# Reviewing a minibinder against psiB

The surface this binder covered on protein psiB from Sinorhizobium sp. BJ1 combined strands rich in hydrophobic side chains with neighbouring loops that mixed prolines, leucines and charged residues. The binder was 63 residues long and had two helices. All structures and outcomes here were computed, so every statement about binding is a prediction, not a measurement.

Target sequence: MKNVAYLLDPETTLFRTVEIADGIGLAPIFSLLGCRLVQMIRFDDSHILFLDEDGLRDGITAFTVFDSYPQPLGGKIVLIRGDGSDPLFSPSIKIEAAAVHFQCCRPVLDPVFVTADDVTPKGLILAGGLADLKVRIERRPPMLLDGRHDVYRNHGKGLNS

Starting binder: SSINIEGLTMEELPFYVRLLIILAAMRVARGEMSDDEEESLSSMTEEEAEAAFDEAYPGYRRR

Predicted starting complex, target first:
């Protein structure tokens, strides 16, 4: 029997089911995340999130907001069933239901320039200079991967179900 | 016009841009910033930015 997890990548906004190797401890999770140290955040009573402990340090230009956690989450996120230790099991929540709890976020910089015509009342001239810098945060729901072009659509040879 | 910073790391951004981004990200995560709001460098206090940075990266400055 194959265990699965859900993998969210804020850089691509993709949220997808991935197979996870049976193993002792957290080694399969480290492999999925590509990191040596993970942090854990409880998703609900039965599920946990694993992510790179240093995910925000490596990049804040694509992050995730989880509606039950008050800090942005950097890097890839693995959702799996368990209590953060061995054993880990496939999620008991459907990926669509899990997805509604996440927003994939990107900061967008909006520079503000003062025009030469803005000389009154203060006479502020900023010929190509920056008067201010603003940040807004774009937010998107995760994109669920559709396996519509799956190799299984026409041929179940060797498979009888 | 907007500036695309996709793919940049934290170290590749000027410090004041990183602080502004972190402040905005923390406020979004706390539900303190609506979709149509912006954080502004001209209105950002140093105290707010440093508090958000320290919360996002605990121990980064105080080791």
């Amino acid at each position: 029997m194959k265990n699965v997890a859900y993998l969210l990548d804020p850089e691509t906004t993709l949220f997808r089911t991935v197979e996870i190797a049976d193993g002792i401890g957290l080694a399969p999770i480290f492999s999925l995340l590509g990191c040596r140290l993970v942090q854990m955040i409880r998703f609900d009573d039965s599920h946990i999130l694993f992510l790179d402990e240093d995910g925000l340090r490596d990049g804040i230009t694509a992050f995730t907001v989880f509606d039950s956690y008050p800090q942005p989450l950097g890097g890839k996120i693995v959702l799996i069933r368990g209590d953060g230790s061995d054993p880990l099991f496939s999620p008991s929540i459907k990926i669509e239901a899990a997805a509604v709890h996440f927003q994939c976020c990107r900061p967008v910089l909006d520079p503000v320039f003062v025009t030469a015509d803005d000389v009154t009342p203060k006479g502020l001239i900023l010929a190509g200079g920056l008067a201010d810098l603003k940040v807004r945060i774009e937010r998107r729901p995760p994109m669920l991967l559709d396996g519509r072009h799956d190799v299984y659509r026409n041929h179940g040879k060797g498979l009888n179900s | 016009s907007s500036i695309n910073i996709e793919g940049l790391t934290m170290e590749e951004l000027p410090f004041y841009v990183r602080l502004l981004i972190i402040l905005a990200a923390m406020r979004v995560a706390r539900g303190e910033m609506s979709d149509d709001e912006e954080e502004s460098l001209s209105s950002m206090t140093e105290e707010e930015a440093e508090a958000a940075f320290d919360e996002a990266y605990p121990g980064y400055r105080r080791r």

At the start, the binder's first helix lay across target residues including Ile60, Phe63, Pro72, Leu109, Val135 and Ile137. The loop after it ran alongside the target's Asp132 to Arg139. Each round applied swaps to the best design so far, called the current lead. Swapped residues always belong to the binder.

## Round 1

Ser2Lys + Ile5Val altered the N-terminal loop. Ser2 had hydrogen-bonded to the target's Asp110 and Arg136, while Ile5 rested against Thr61, Pro107 and Leu109.

The result was a better predicted binder and became the current lead. Lys2 had no steady partner, and binder Ile3 lost its backbone bond to target Leu109. Val5 settled on the target's Leu130 and Ala131, with binder Leu13 also reaching Leu130. This new hydrophobic cluster may have outweighed the lost polar contacts.

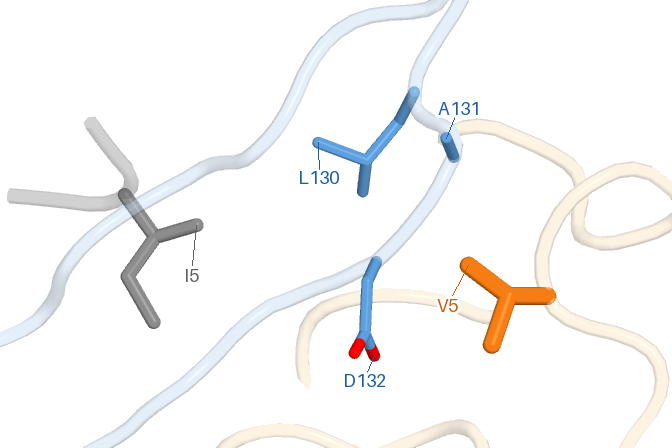
Ile5Val near target Leu130, Ala131 and Asp132, with the old binder overlaid on the new pose (old side chain gray, new orange, target blue). Here and below, any dashes link polar atoms that lie close in one sampled model; the text goes by what most predictions agree on, which may be fewer bonds.

## Round 2

Glu39His + Ser40Gln + Tyr57Phe changed three hydrogen-bonding residues. Glu39 had paired backbones with target Val135, Ser40 had bonded to Asp132, and Tyr57 had lain against Leu56 and Arg57, bonding to the Leu56 backbone.

The swaps were expected to reduce affinity sharply and were dropped. The binder shifted and all three bonds disappeared, as did the cluster on target Leu130. Phenylalanine lacks tyrosine's hydroxyl, which probably explained one lost bond.

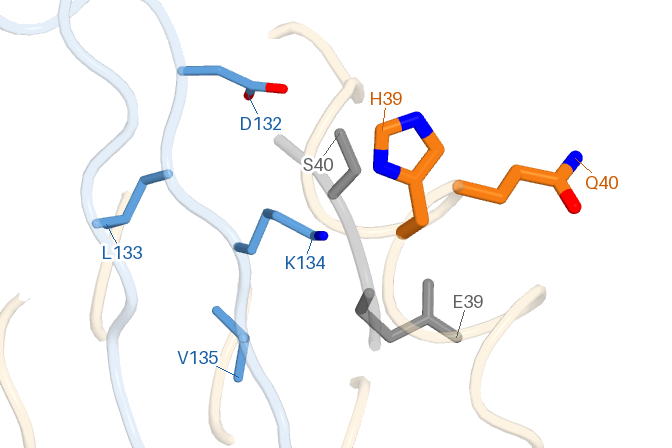
Glu39His + Ser40Gln beside target Asp132 to Val135.

## Round 3

Next came Ala24Leu + Glu38Ser + Glu39Asp. Ala24, in the first helix, had touched target Ile137. Glu38 had lain along Lys134 to Arg136, near the like-charged Asp110, and Glu39 had paired with Val135.

This was a much poorer predicted binder, so the lead stood. Leu24 reached target Val135 as well as Ile137, Ser38 kept only Arg136, and Asp39 preserved the pairing. The pose moved, possibly because leucine needed more room than the helix face offered.

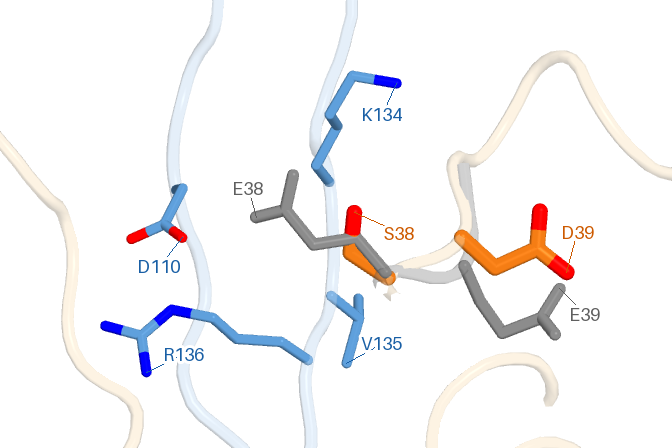
Glu38Ser + Glu39Asp with target Asp110 and Lys134 to Arg136.

## Round 4

In Met26Ile + Glu39Phe + Ser42His, the outgoing methionine had touched target Gln71 and Pro72. Glu39 had paired with Val135, and Ser42 had bonded to Asp132 through both backbone and side chain.

Predicted affinity fell steeply, and nothing was kept. Ile26 touched only target Pro72, Phe39 retained the pairing, and His42 exchanged the Asp132 bonds for one to the Ala131 backbone. Serine's short hydroxyl may have suited the aspartate better.

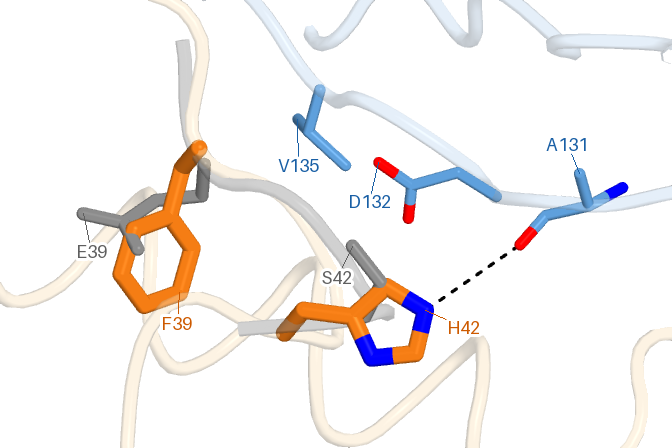
Ser42His + Glu39Phe near target Ala131, Asp132 and Val135.

## Round 5

Ala29Phe + Met33Asp + Glu55Lys involved both helices and the loop between them. Ala29 had sat against target Gln71 and Pro72, Met33 had made a backbone bond to Arg139, and Glu55 had grazed Gln71.

The variant was discarded as a far poorer predicted binder. Phe29 added target Val65 and Pro70, and Lys55 bonded to Gln71, but binder residues 33 and 34 both lost their backbone bonds to Arg139. The added contacts apparently could not offset a loosened loop.

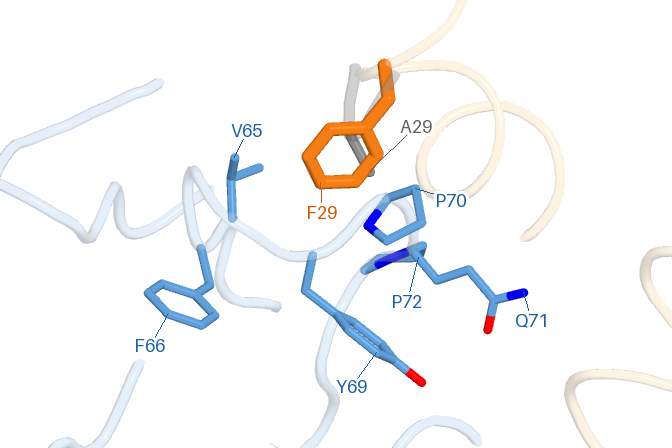
Ala29Phe among target Val65, Phe66 and Tyr69 to Pro72.

## Round 6

Phe15Lys + Arg18Ile + Glu39Tyr replaced a phenylalanine with no steady target contact, an arginine bonded to the backbone of target Arg57, and the glutamate paired with Val135.

Expected affinity was about the same, and the lead stayed. Lys15 and Ile18 had no steady partners, and binder Ser40 lost its bond to target Asp132, suggesting that neither lost bond was essential. Tyr39 kept the pairing, which needs only main-chain atoms.

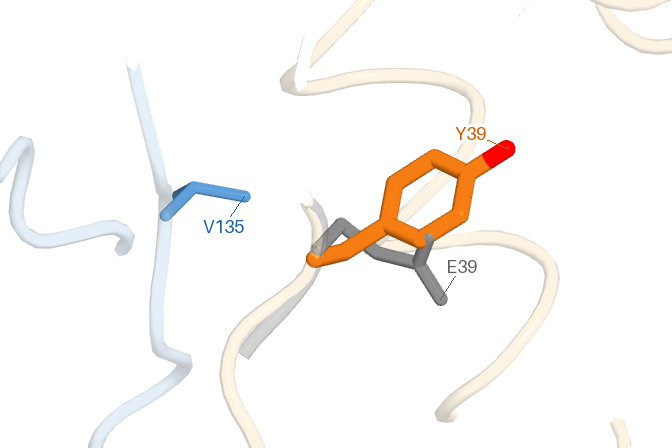
Glu39Tyr opposite target Val135.

## Round 7

Met33Trp + Leu41Phe + Tyr60Trp enlarged three loop residues. Met33 had bonded to target Arg139. Leu41 had made backbone bonds to Asp132 and Leu133 while nestling against the latter, and Tyr60 had no steady contact.

The combination was expected to reduce affinity greatly and was set aside. Yet Trp33 and Phe41 kept those interactions, Trp33 added target Ile137, and Trp60 brushed Arg57. The contacts did not explain the decline.

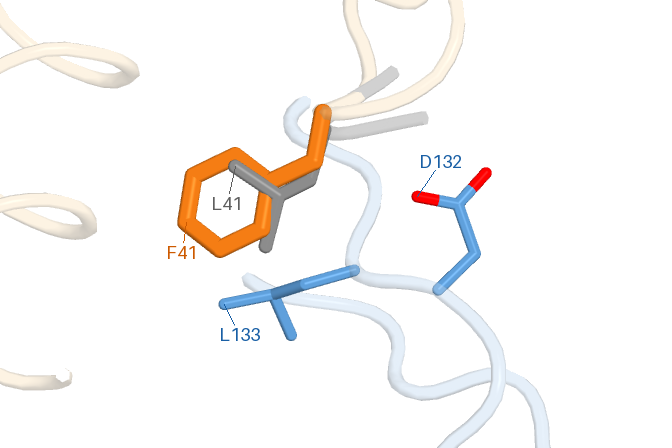
Leu41Phe against target Asp132 and Leu133.

## Round 8

Glu6Lys + Met33Leu + Glu39Leu came next. Glu6 had only skimmed target Val114 and Leu130, while Met33 and Glu39 had used their backbones to bond with Arg139 and Val135.

These swaps were expected to enhance affinity, and all three entered the current lead. Lys6 had no steady partner, both leucines kept the backbone bonds, and binder Glu55 gained contact with target Leu56. With so little change in contacts, the cause was unclear, although the binder's reduced negative charge may have helped.

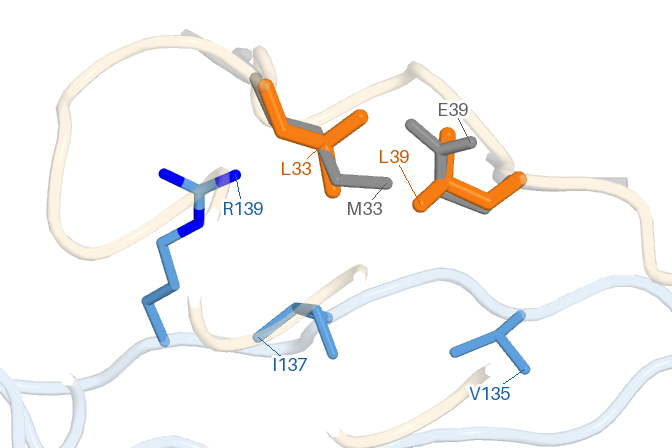
Glu39Leu + Met33Leu along target Val135, Ile137 and Arg139.

## Round 9

Ile22Val + Met26Gln both fell in the first helix, where Ile22 had lightly touched target Leu56 and Ile60, and Met26 had rested on Pro72.

The design was a comparable predicted binder and was not adopted. Val22 still grazed target Leu56, and Gln26 still met Pro72. These positions seemed able to accept a smaller or more polar side chain, respectively.

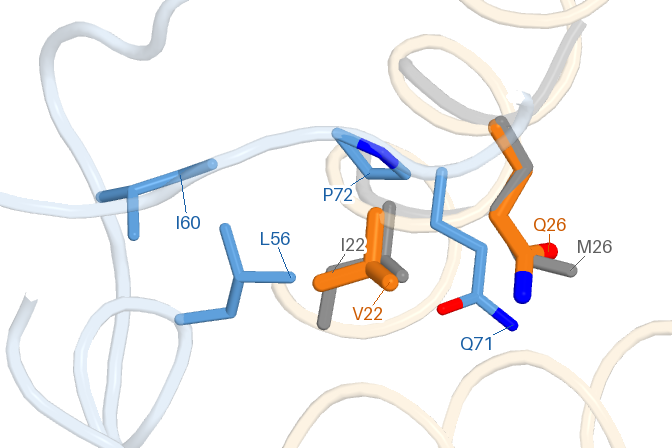
Met26Gln + Ile22Val near target Leu56, Ile60, Gln71 and Pro72.

## Round 10

Before Leu20Val + Ala29His + Ser34Glu, Leu20 had touched target Val135, Ala29 had fitted against Val65, Gln71 and Pro72, and Ser34 had made a backbone bond to Arg139.

A much poorer predicted binder emerged, leaving the lead in place. Val20 kept its contact, but His29 left target Gln71 and Pro72 for Asp67 and the Tyr69 backbone. Binder Arg30 lost Pro70, and Glu34 lost the Arg139 bond. As in round 5, a ring at position 29 may have unsettled the end of the helix.

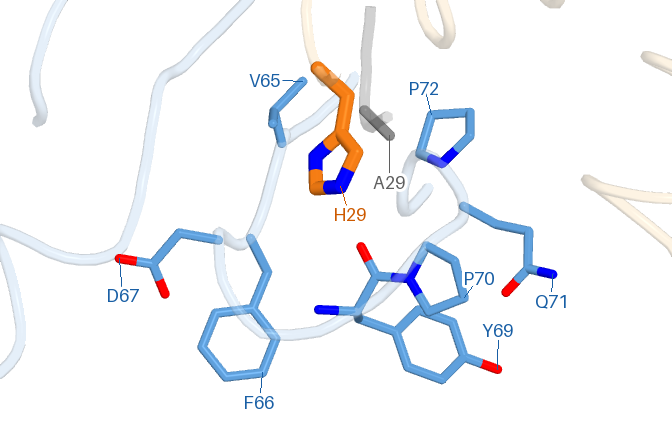
Ala29His beside target Val65 to Asp67 and Tyr69 to Pro72.

## Round 11

Ile22Met + Ala24Phe changed one helix residue that had skimmed target Leu56 and Ile60 and another that had touched Ile137.

The pair was expected to reduce affinity markedly and was not kept. Met22 engaged its neighbours more fully, and Phe24 added target Val135. However, the binder moved, pulling its Val5 and Leu13 off target Leu130. Bulk at position 24 plausibly wedged the helix out of place.

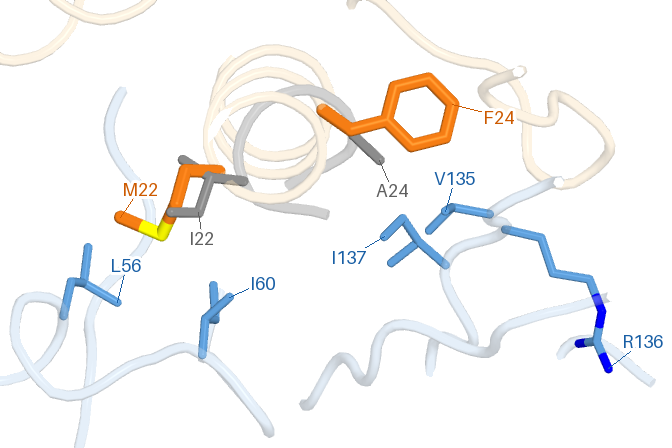
Ala24Phe + Ile22Met with target Leu56, Ile60 and Val135 to Ile137.

## Round 12

Ala24Leu + Ser40Ala + Tyr57Glu replaced residues that had, respectively, touched target Ile137, bonded to Asp132 and leaned on Arg57.

This was a far poorer predicted binder, and the lead held. Its placement on the target was too uncertain to read new contacts from. Crowding at position 24 would fit the earlier rounds, but either other swap could have contributed.

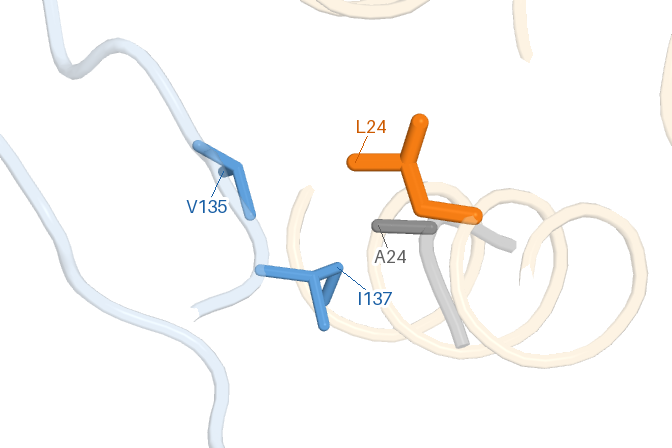
Ala24Leu with target Val135 and Ile137.

## Round 13

Ser34Ala + Tyr60Glu altered two loop positions. Ser34 had bonded through its backbone to target Arg139, and Tyr60 had lacked a steady partner.

Predicted affinity was essentially unchanged, so neither swap was carried forward. Ala34 kept the bond, indicating that the serine hydroxyl was dispensable. Glu60 formed a salt bridge with target Arg57 for no evident gain, perhaps because water competes well for such charges.

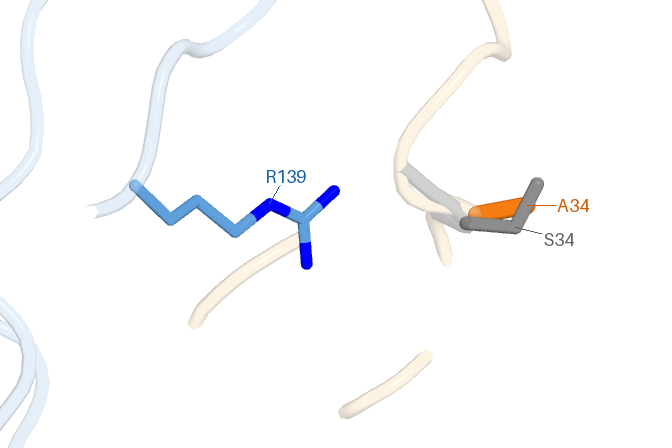
Ser34Ala next to target Arg139.

## Round 14

Val17Leu + Arg18Tyr + Leu20Val reworked the first helix. Val17 had touched target Leu109 and Leu133, Arg18 had bonded to the Arg57 backbone, and Leu20 had met Val135.

The variant was a similar predicted binder and did not replace the lead. Leu17 kept both partners, and Tyr18 bonded to the backbones of target Leu56 and Asp58. Val20 drew back from Val135 as binder Ile21 reached it. Valine's acceptability here suggested that round 10 had suffered mainly from its other swaps.

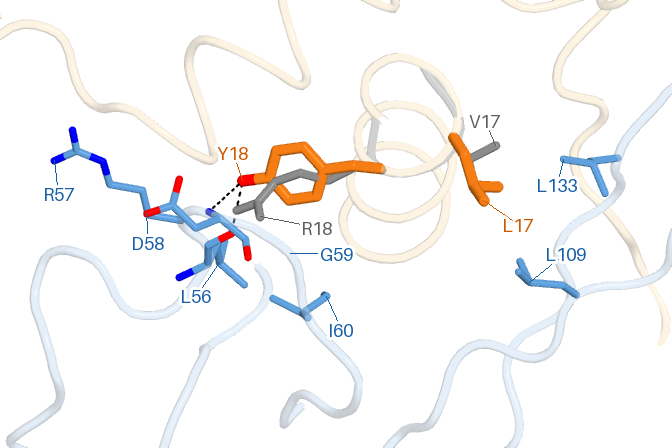
Arg18Tyr + Val17Leu with target Leu56 to Ile60, Leu109 and Leu133.

## Round 15

Leu41Asn + Ala56Trp replaced the leucine that had bonded to target Asp132 and Leu133, along with a second-helix alanine that had grazed target Leu56 and Arg57.

The swaps were expected to reduce affinity severely and were abandoned. Asn41 kept the old contacts, and Trp56 spread over target Leu56, Ile60 and Pro72, but the binder shifted off Leu130. Asparagine may have been too polar beside Leu133, or tryptophan too large.

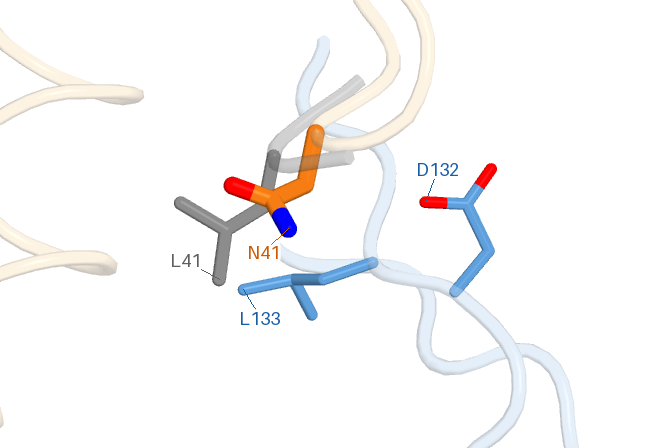
Leu41Asn beside target Asp132 and Leu133.

## Round 16

With Asp35Trp + Leu41Lys, the binder gave up an aspartate salt-bridged to target Arg139 and, again, the leucine lying against Leu133.

The outcome was a much poorer predicted binder, which was not retained. Trp35 covered target Val65, Gln103, Cys105, Ile137 and Arg139, and Lys41 kept the backbone bonds. The pose again slid away from Leu130. Losing the salt bridge and placing a charge against Leu133 were both plausible costs.

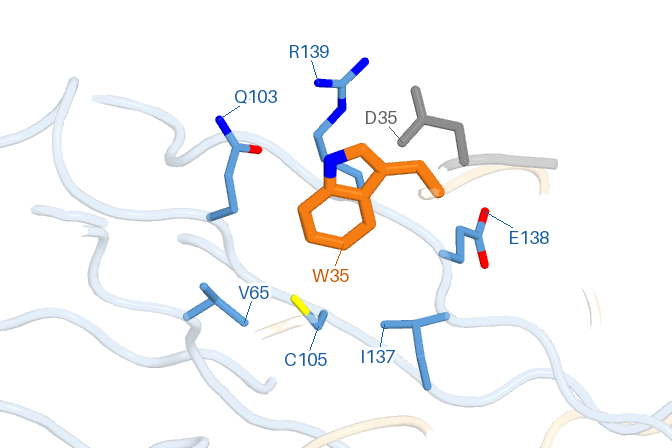
Asp35Trp among target Val65, Gln103, Cys105 and Ile137 to Arg139.

## Round 17

Leu20Met + Ala24Tyr changed residues one helical turn apart, which had touched target Val135 and Ile137, respectively.

Expected affinity dropped heavily, and the lead remained. Tyr24 stretched across target Val135 to Ile137, Met20 had no steady contact, and the displaced binder lost Leu130. Once more, a large residue at position 24 appeared to push the helix aside.

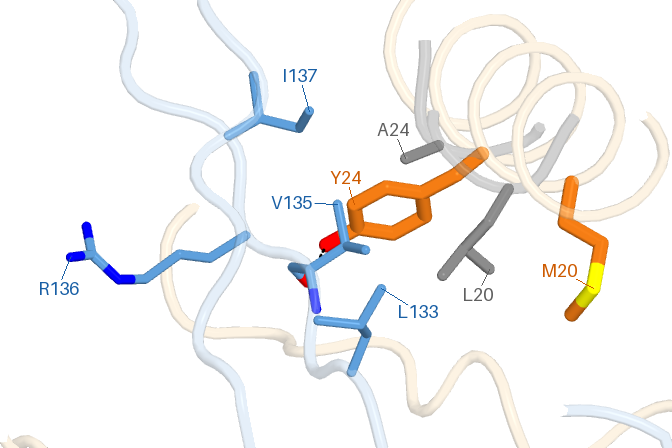
Ala24Tyr + Leu20Met near target Leu133 and Val135 to Ile137.

## Round 18

Leu33His + Leu39Lys + Tyr60Phe replaced the leucines whose backbones had bonded to target Arg139 and Val135, plus a tyrosine without steady contact.

This far poorer predicted binder was also left behind. Lys39 kept its pairing and Phe60 reached target Leu56 and Arg57, but the pose shifted and binder residues 33 and 34 both released Arg139. Aspartate at position 33 had accompanied the same loss, hinting that a hydrophobic residue there helped shape the loop.

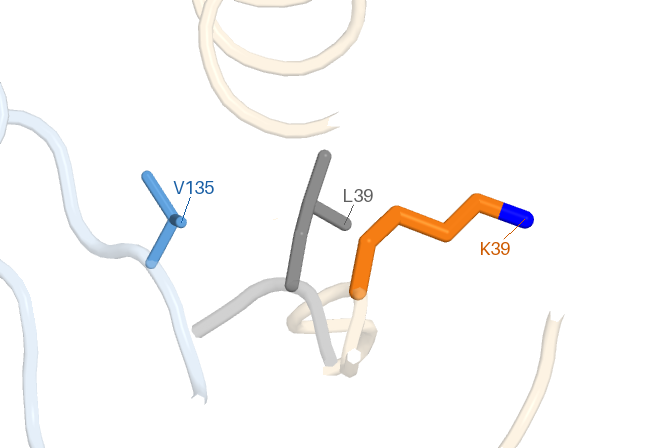
Leu39Lys opposite target Val135.

## Round 19

Glu37Gly + Glu55Ile removed two acidic side chains. Glu37 had brushed target Val135 and Arg136, and Glu55 had rested against Leu56 and Gln71.

Predicted affinity barely moved, and the lead was retained. Gly37 kept its faint contacts, Ile55 touched only target Gln71, and binder Glu38 slipped off Val135 and Arg136. Neither replaced glutamate seemed important, and removing negative charge was evidently not enough by itself.

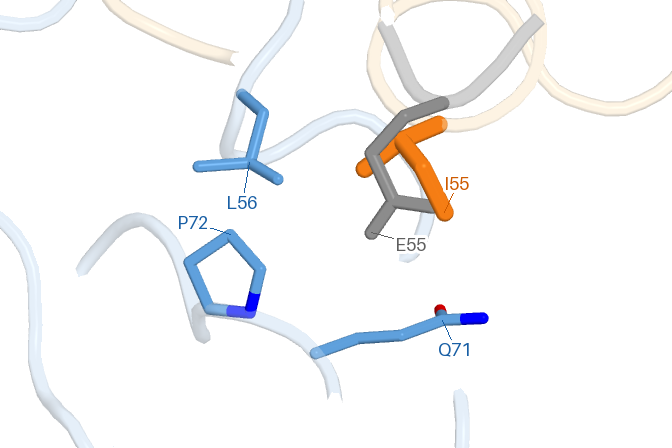
Glu55Ile near target Leu56, Gln71 and Pro72.

## The resulting design

The best design was the lead from round 8, which carried Ser2Lys + Ile5Val + Glu6Lys + Met33Leu + Glu39Leu. It was a better predicted binder than the start, with a confidently modelled interface. Because the swaps arrived in groups, none could be credited alone.

Final binder: SKINVKGLTMEELPFYVRLLIILAAMRVARGELSDDEELSLSSMTEEEAEAAFDEAYPGYRRR

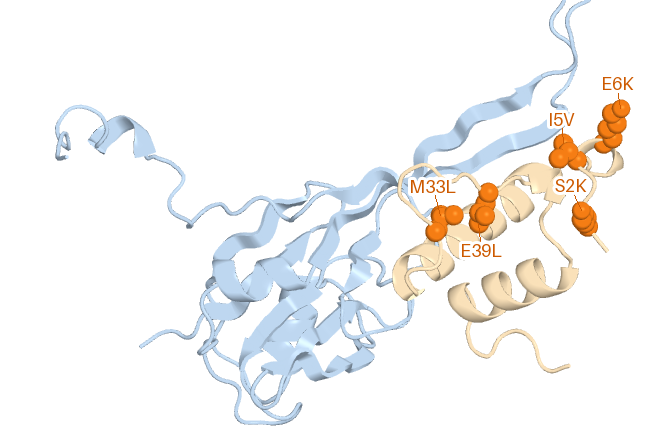
The whole final complex, with the target pale blue, the binder pale orange and side chains that differ from the start as orange spheres.

## What this target wants

The predictions favored a close-fitting hydrophobic helix. Binder positions 17, 20 and 21 carried aliphatic side chains against target Ile60, Pro107, Leu109, Leu133 and Val135, while Ala25 and Val28 covered Phe63, Pro72 and Ile137. Alanine was preferred at binder positions 24 and 29: every enlargement, always made alongside other swaps, gave a much poorer predicted binder. Binder Val5 and Leu13 closed over target Leu130, a contact often lost when the pose shifted.

They also favored a loop whose backbone bonded to the target's strand, with binder residues 33 and 34 meeting Arg139, 39 meeting Val135 and 41 meeting Leu133. Leucine suited positions 33 and 39, although tyrosine was tolerated at 39. Every replacement of Leu41 accompanied a large predicted loss, even with its backbone bonds intact. The best design also kept Asp35 for target Arg139, Ser40 and Ser42 for target Asp132, and Tyr57 against target Arg57.

Binder positions 15, 18, 22, 26, 37, 55 and 60 each tolerated at least one swap. The predictions argued against polar residues at position 33 and, above all, against bulky side chains that gained local contacts while disturbing the fit elsewhere.